Q: The target is a DUF3617 family protein from Sphingomonas, with this sequence: MMRFALPFRFLAIVPAAFAAGAASLPSALSGSGEWQVSTNATGTGGSRHCLADAAILTQWEHRRAQCTRVVLTGTQDRADVQYSCSNGGFGNSKVHVLTPRSVRIETQGIADGLPFGYTIHARRTGNCPVVKR

The starting design is this minibinder: ELNFRLKKAEKDDGTEYYQLDKSDGSTYELYPYYDEEKGKNRLYYYDDDKNKKYLTKDDFEDFIR

Backbone model:
């Protein structure tokens, strides 16, 4: 007696958002690498950084501190992240993936008892250099 | 959506502070001061009972969550 029910059920929108447990960062921010990182308004210049984990870009103001990050929302090309640190700092970051090797991150928070706010322009330039013994 | 937004603000008497607006609609006025005993800057706010509360690491995690 069941006719026409099964085919139309496959066209239902799959609520992929319900299947995900914690949101995750875009793959552009995964793993180690060398990055050109600029915090000036035009995104030009900056300096090279060897990052053991590119996710550190989301807590850039506190990149030398021990922090807990929570991804509030995340897709392949965007993420909202919050973090808090053992030294008493905290912040949030809005990630925009521009290409697989470049991101723009808007970040704000409190560091050393004072507010901060700026945009990070970062692009991956390659693997970290090999350190000889 | 971000969990909070910060901006610099000013009272009518010229006192500067930082407005923190959480996504749940709650707001805080954060005042800086220099803690001479610890040798560092800190922030405080007034709770609903007008008690001064100083932010700590544990408060940061709960406060911005």
């Amino acid at each position: 007696m069941m006719r026409f029910a099964l085919p139309f059920r496959f066209l239902a929108i799959v609520p992929a958002a319900f299947a995900a447990g914690a949101a995750s960062l875009p793959s552009a921010l995964s793993g180690s690498g060398e990055w050109q990182v600029s915090t000036n308004a035009t995104g030009t210049g900056g300096s090279r950084h060897c990052l053991a984990d590119a996710a550190i870009l989301t807590q850039w103001e506190h990149r030398r501190a021990q922090c807990t990050r929570v991804v509030l929302t995340g897709t392949q090309d965007r993420a909202d992240v919050q973090y808090s640190c053992s030294n008493g700092g905290f912040g949030n970051s809005k990630v925009h993936v521009l290409t697989p090797r470049s991101v723009r991150i808007e970040t704000q928070g409190i560091a050393d008892g004072l507010p901060f706010g700026y945009t990070i322009h970062a692009r991956r330039t390659g693997n970290c250099p090999v350190v000889k013994r | 959506e971000l969990n909070f937004r910060l901006k610099k603000a000013e009272k009518d008497d010229g006192t500067e502070y930082y407005q923190l607006d959480k996504s749940d609609g709650s707001t805080y006025e954060l005042y800086p001061y220099y803690d001479e005993e610890k040798g560092k800057n800190r922030l405080y706010y007034y709770d609903d009972d007008k008690n001064k509360k100083y932010l700590t690491k544990d408060d940061f995690e709960d406060f911005i969550r």

How does it sit?

A: The binder's first strand runs along the target, with Phe4 against target Phe90, Gly91, Asn92, Gln108 and Gly109, and backbone hydrogen bonds to Asn92 and Gln108. Binder Tyr18 and Leu43 rest on target Pro115 and Ile110, while the binder's helix reaches Ser86 through Phe90. Residues numbered up to 65 here are the binder's, and higher ones are the target's. All structures and binding outcomes are computed, not measured.

Q: Binder Asn3 touches Leu72 and hydrogen-bonds to Gln82 and Asn92, while Leu6 lies on Gly109 with its backbone bonded to Gln108. Would Asn3Val with Leu6Asn give a better binder?

A: No, an equivalent one is predicted, so the start remains the working design. The pose shifts: Val3 has no lasting contact, Asn6 bonds to the backbone of Gly117, and Phe4 gains Pro115 and Phe116. These gains may offset contacts lost at the binder's N-terminus.

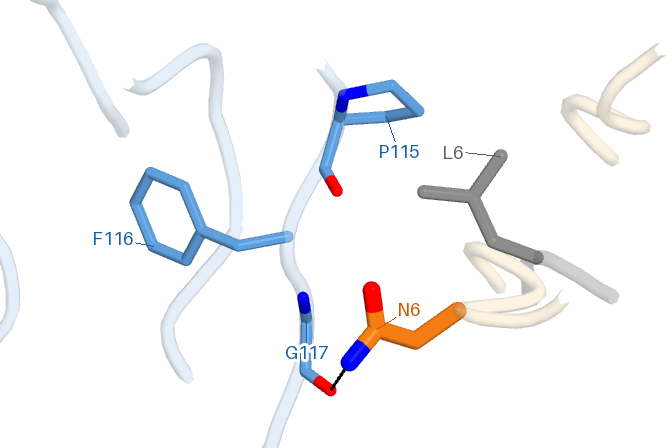
Leu6Asn near target Pro115, Phe116 and Gly117, with the old side chain gray, the new one orange and target residues blue. Only one of the repeated predictions is pictured each time, with dashes for its possible hydrogen bonds; a bond that most other predictions lack is treated as absent in the text.

Q: Asn41 rests on target Gly113, and Arg65 has no stable contact. What is expected of Asn41Thr with Arg65Glu?

A: Binding is likely impaired, and no reliable pose emerges. Branched threonine may fit poorly beside the target's loop, or the charge reversal may matter; the pair leaves this open.

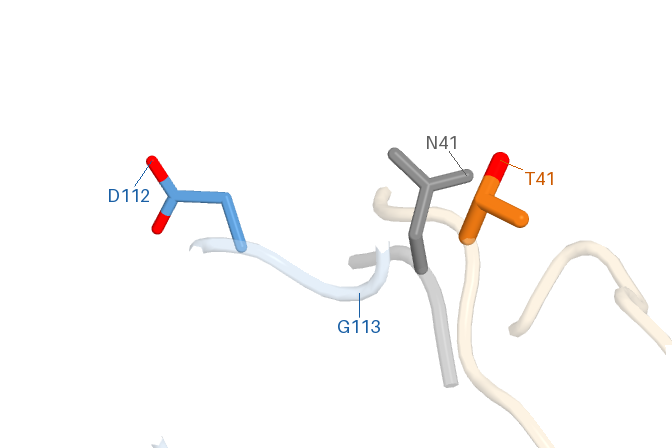
Asn41Thr overlaid on the earlier pose, by target Asp112 and Gly113.

Q: Neither Asp59 nor Phe63, both in the helix, holds a target contact. Any benefit from Asp59Ala with Phe63Ile?

A: Yes, a predicted benefit, and both join the working design. The new residues don't engage the target either, but Tyr18 gains Ile110, Leu55 gains Phe90, and Lys57 bonds to Thr68, while Asn3 and Phe4 lose some contacts. The effect seems indirect, perhaps a reseating of the helix.

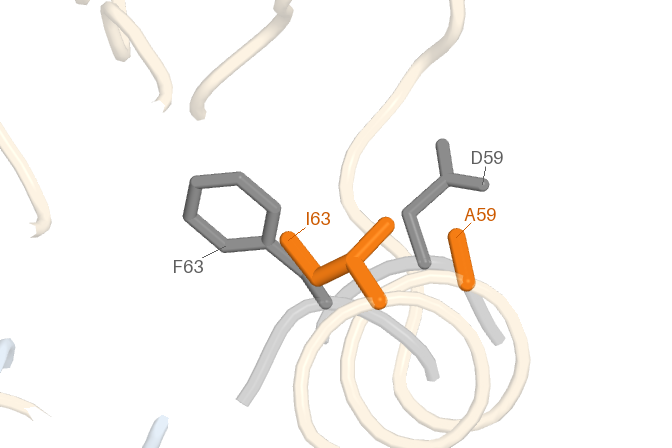
Phe63Ile and Asp59Ala, with no target residue near enough to draw.

Q: Lys57 now bonds to target Thr68 and lies on Ser84 and Cys85, while Asn41 grazes Asp112 and Gly113. Would Asn41Pro with Lys57Ile improve things?

A: No, a far worse binder is predicted, without a dependable pose. Isoleucine cannot make lysine's hydrogen bond and proline may distort the binder's strand, so either could be responsible.

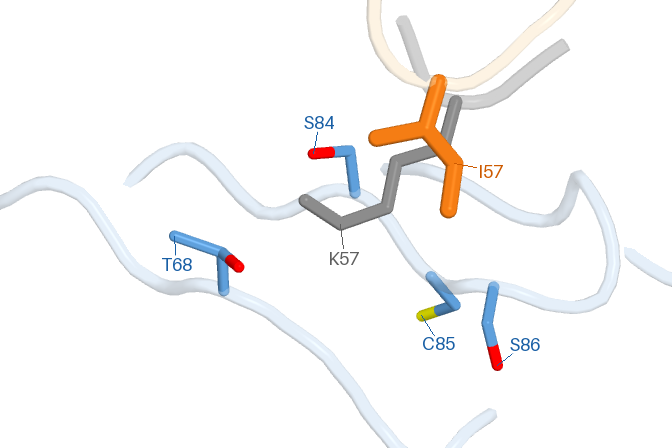
Lys57Ile overlaid on the earlier pose, by target Thr68, Ser84, Cys85 and Ser86.

Q: Glu1 makes a backbone hydrogen bond to target Asp80, and Leu2 touches Asp80, Asn92 and Lys94. What is the outlook for Glu1Asp with Leu2Glu?

A: Binding is likely improved, and both are carried forward. Their own contacts don't explain it, since Asp1 sits near the like-charged Asp80 and Glu2 only brushes Leu72. The gain may come from elsewhere: Asn3 trades its Gln82 bond for one to the Val81 backbone, and Asn41 bonds to the Asp112 backbone.

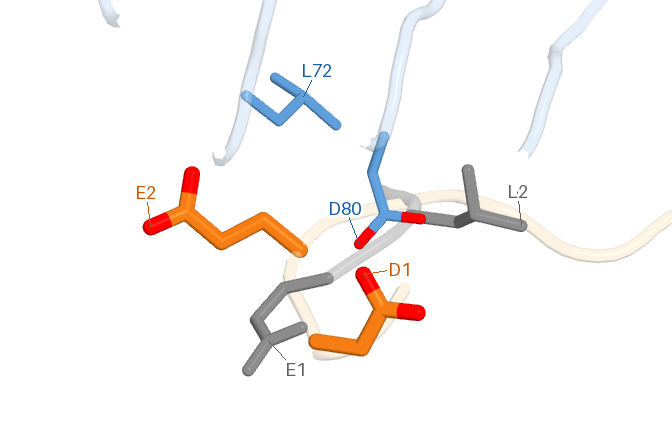
Leu2Glu and Glu1Asp near target Leu72 and Asp80.

Q: Leu20 and Phe60 both press on target Phe90, and Phe60 also meets Ser84. Does Leu20Gly with Phe60Tyr help?

A: No, the pair is a large predicted liability, and the pose becomes uncertain. Glycine removes a nonpolar side chain and tyrosine adds a hydroxyl, so both could spoil the packing around Phe90.

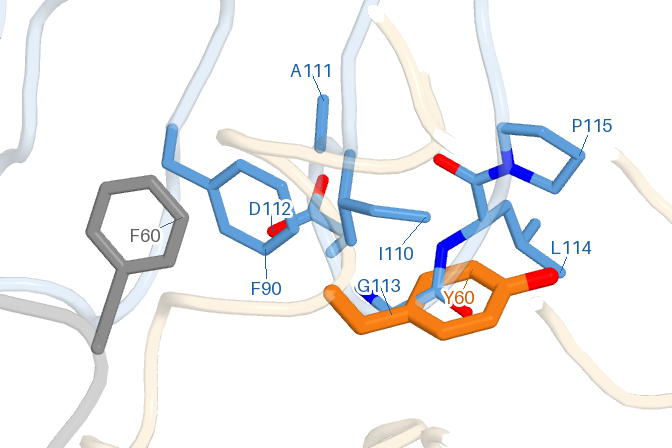
Phe60Tyr overlaid on the earlier pose, with target Phe90 and Ile110 through Pro115.

Q: Phe4 covers target Phe90, Gly91 and Asn92, and Lys57 still holds Thr68. Would Phe4Thr with Lys57Leu bind better?

A: No, it is modelled as far worse, in a different pose. Thr4 only skims Gln108 and Gly117, and Leu57 moves to Gln82 and Phe90. Losing a broad ring over the small glycine could be costly, as could losing the lysine's bond.

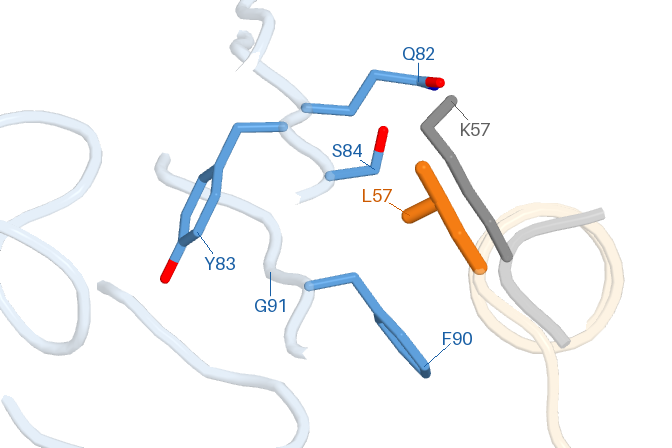
Lys57Leu near target Gln82, Tyr83, Ser84, Phe90 and Gly91.

Q: Leu6 sits on target Gly109 and Ile110. What is expected of Leu6Gln?

A: Binding is likely much impaired. The binder docks differently, with Gln6 on Pro115 and Gly117. An amide probably suits the original nonpolar spot poorly. Asn6 also left that spot, though its variant, with a second mutation, broke even.

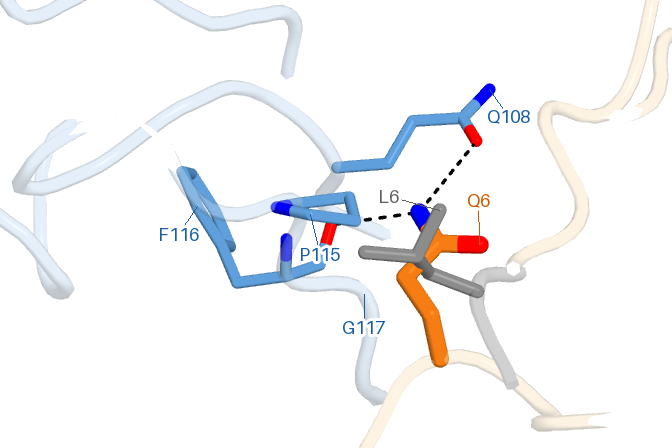
Leu6Gln near target Gln108, Pro115, Phe116 and Gly117.

Q: Any benefit from Lys57Glu, replacing the residue that bonds to target Thr68 and lies along Ser84 and Cys85?

A: None. It is a severe predicted liability, with no trustworthy pose. Glutamate is shorter, oppositely charged and cannot donate a hydrogen bond. This single mutation suggests that losing the lysine could also account for the Ile57 and Leu57 results.

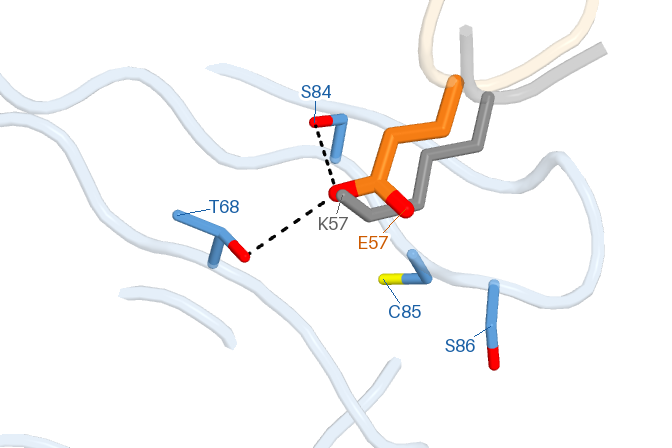
Lys57Glu beside target Thr68, Ser84, Cys85 and Ser86.

Q: Would Leu6Ile, at the position resting on target Gly109 and Ile110, give a better binder?

A: Yes, a far better one is predicted, and it becomes the working design. Ile6 keeps both contacts, adds Phe90 and makes a backbone bond to Gln108. The Phe4 backbone also bonds to Gln108, the Glu2 backbone to Gln82, and Asn3 to Asn92, while the bonds to Val81 and Asp112 go. Isoleucine's branching favors strand geometry, which plausibly aligns this edge while keeping it nonpolar.

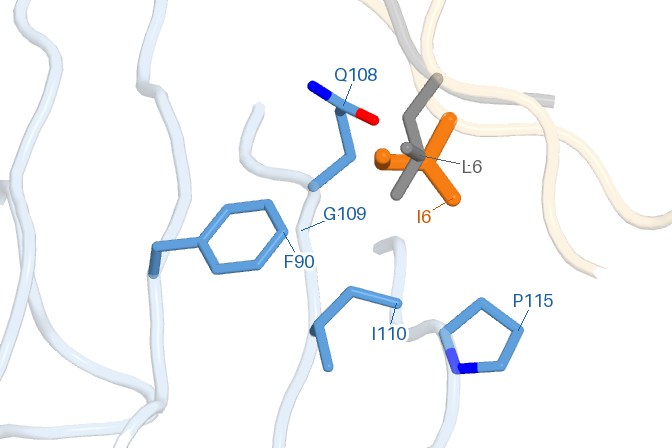
Leu6Ile among target Phe90, Gln108, Gly109, Ile110 and Pro115.

Q: Leu43 leans on target Ile110, and Asn41 lightly touches Asp112 and Gly113. How should Asn41Asp with Leu43Gln fare?

A: Binding is likely much impaired, with no settled pose. Glutamine may weaken the nonpolar cover on Ile110, and aspartate may repel Asp112, but the two effects can't be separated.

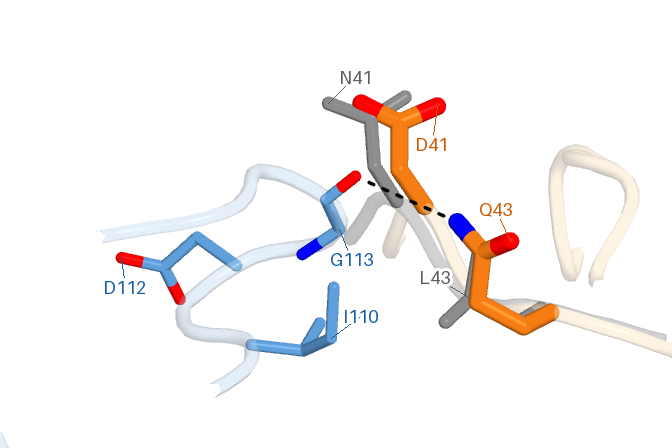
Leu43Gln and Asn41Asp near target Ile110, Asp112 and Gly113.

Q: Asn3 touches target Leu72 and bonds to Asn92, while Tyr18 covers Ile110 and Pro115. Anything gained from Asn3Arg with Tyr18Lys?

A: No, a large loss is predicted, and the binder finds no reliable placement. Arginine may be too long for the site, and lysine gives up a ring that suits those nonpolar target residues.

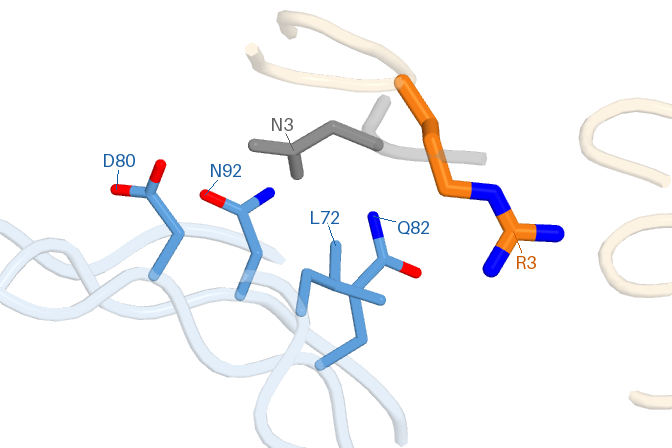
Asn3Arg near target Leu72, Asp80, Gln82 and Asn92.

Q: Would Asn3Lys alone, changing that same partner of Leu72 and Asn92, do better than the working design?

A: No, it is predicted to be far worse. Lys3 keeps Leu72 but loses the Asn92 bond. Glu2 gives up its Gln82 bond and shifts to Asn92 and Lys94, and Asp1 nears Asp80. A long positive side chain seems to unsettle this end, which would fit the arginine result and the tolerated variant with compact Val3.

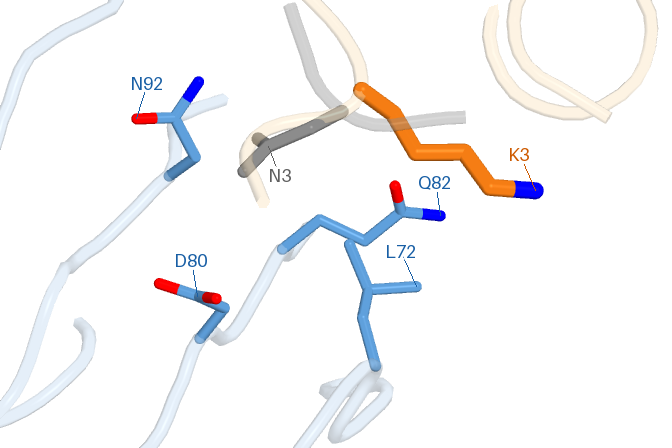
Asn3Lys near target Leu72, Asp80, Gln82 and Asn92.

Q: Phe60 lies against target Ser84 and Phe90. What is the forecast for Phe60Tyr by itself?

A: Binding is likely much impaired, and the pose is unresolved. The added hydroxyl may lack room or a hydrogen-bonding partner. The earlier loss with Leu20Gly therefore says little about Leu20.

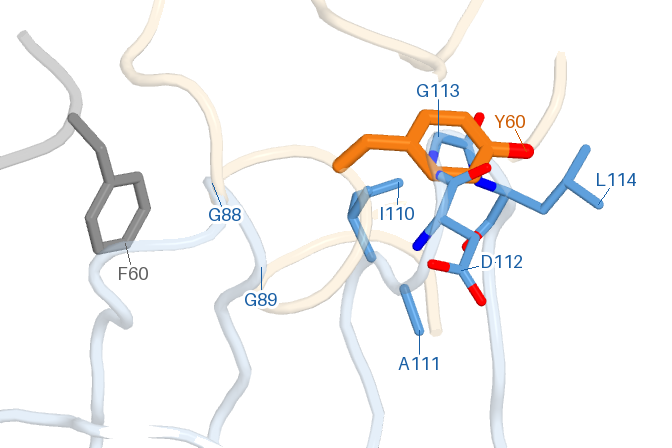
Phe60Tyr overlaid on the earlier pose, with target Gly88, Gly89 and Ile110 through Leu114.

Q: Beside Phe60, with its Ser84 and Phe90 contacts, Glu61 hydrogen-bonds to target Ser84. Any benefit from Phe60Asp with Glu61Phe?

A: None. The pair is a major predicted liability and yields no credible pose. It puts a charge where a ring met Phe90 and a ring where a hydrogen bond formed, and either could hurt.

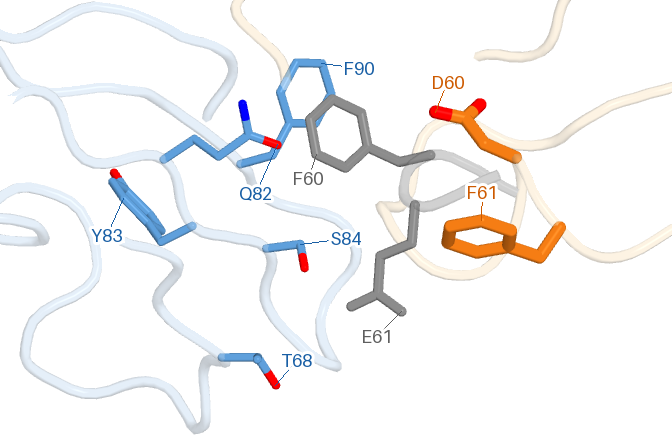
Glu61Phe and Phe60Asp overlaid on the earlier pose, by target Thr68, Gln82, Tyr83, Ser84 and Phe90.

Q: Glu2 bonds to target Gln82 through its backbone. Would Glu2Thr make a better binder?

A: No, a far worse one is predicted. Thr2 loses that bond and only grazes Lys94. Threonine has the same backbone atoms, so the contacts don't fully explain this; its branching may alter the loop's path.

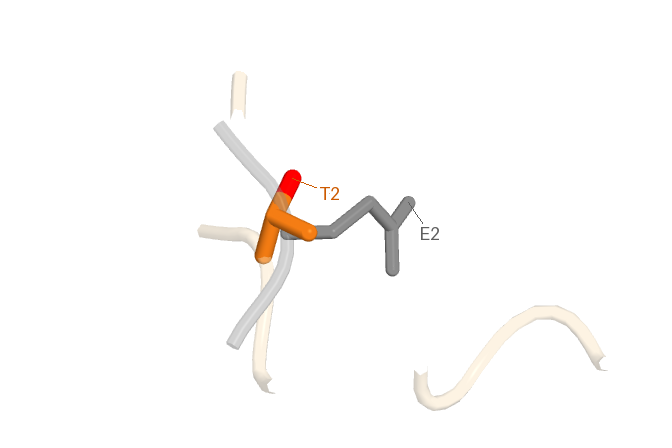
Glu2Thr, with no target residue near enough to draw.

Q: Lys57 and Glu61 bond to target Thr68 and Ser84 respectively. What is expected of Lys57Ser with Glu61Thr?

A: Binding is likely much impaired, and the pose changes. Ser57 bonds to Gln82 and touches Phe90, while Thr61 meets Gln82 and bonds to Asn92. These short side chains probably cannot reach the original partners, and the new bonds don't appear to compensate.

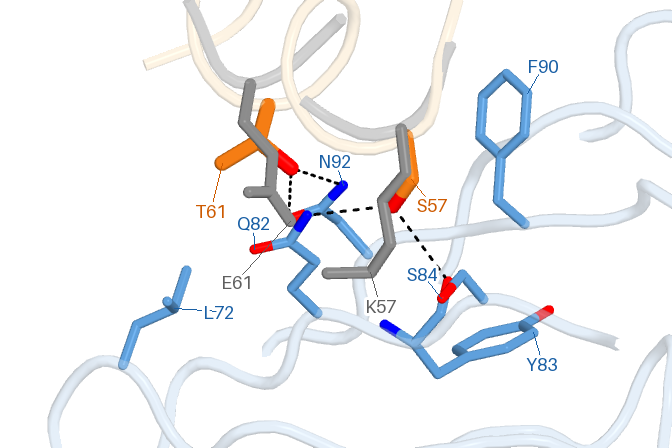
Lys57Ser and Glu61Thr near target Leu72, Gln82, Tyr83, Ser84, Phe90 and Asn92.

Q: Arg5, in the first strand, just brushes target Gln108. Does Arg5Gln bring any benefit?

A: No benefit and no harm is predicted, so Arg5 stays. Gln5 makes the same faint contact, suggesting the charge contributes little.

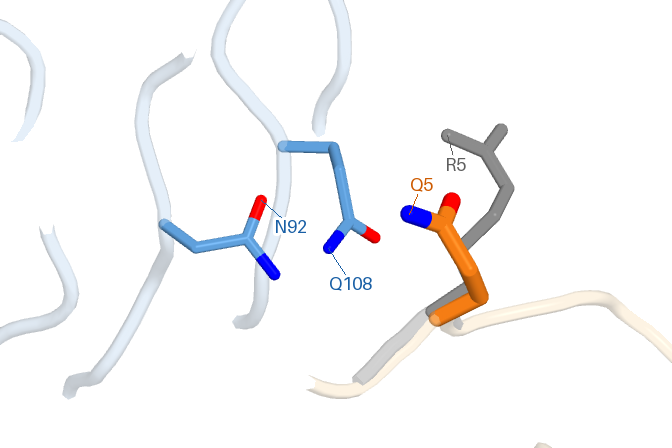
Arg5Gln near target Asn92 and Gln108.

Q: Would Arg5Ala, shortening that side chain at the edge of Gln108, give a better binder?

A: No, an equivalent one is predicted, and the working design is unchanged. Ala5 still skims Gln108. Neighboring side chains in a strand point opposite ways, so this one probably faces away from the surface that Phe4 and Ile6 cover.

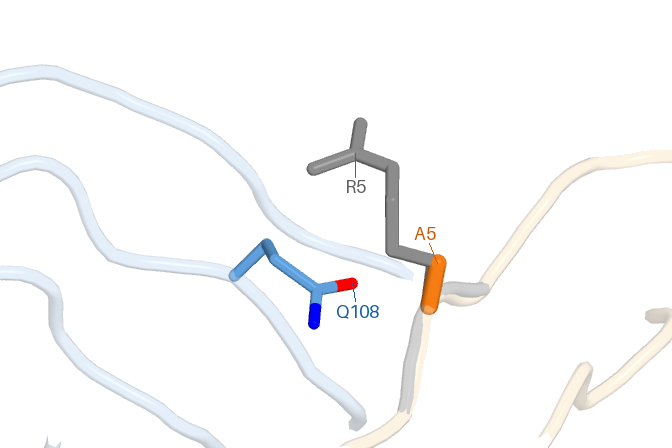
Arg5Ala beside target Gln108.

Q: Which design is best overall?

A: The one carrying Glu1Asp, Leu2Glu, Leu6Ile, Asp59Ala and Phe63Ile, which is predicted to bind far better than the start, with a confidently modelled interface. Its sequence is: DENFRIKKAEKDDGTEYYQLDKSDGSTYELYPYYDEEKGKNRLYYYDDDKNKKYLTKDAFEDIIR

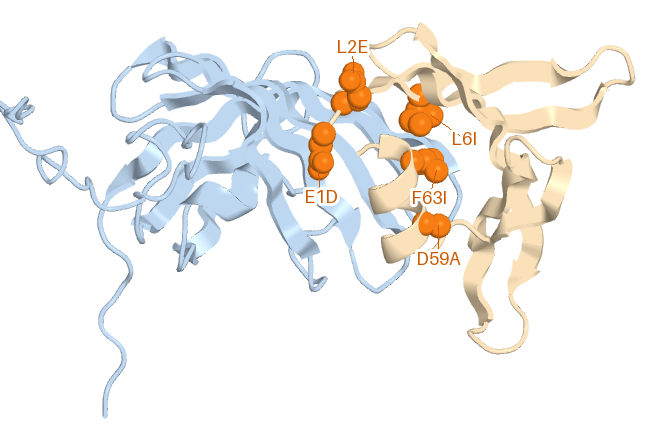
The final complex, with the target pale blue, the binder pale orange and side chains that differ from the start as orange spheres.

Q: What does this target want from a binder?

A: The predictions favor a binder strand that makes backbone bonds to target Asn92 and Gln108, with an aromatic ring at position 4 and a branched nonpolar residue at 6. Isoleucine there is the clearest single gain. Target Phe90 is surrounded by binder Phe4, Ile6, Leu20, Leu55 and Phe60, and target Ile110 by Ile6, Tyr18 and Leu43. Keeping these side chains nonpolar or aromatic looks best, although only positions 6 and 60 among them are changed alone.

Around that core, the predictions favor Lys57 reaching target Thr68, a compact residue such as asparagine at 3, glutamate at 2 and, less certainly, Glu61 bonding to target Ser84. Position 5 accepts glutamine or alanine. They disfavor glutamine at 6, tyrosine at 60, threonine at 2, long positive side chains at 3 and every tested replacement of Lys57. Variants that alter Asn41 also fare worse, but always alongside a second mutation, so its role remains uncertain.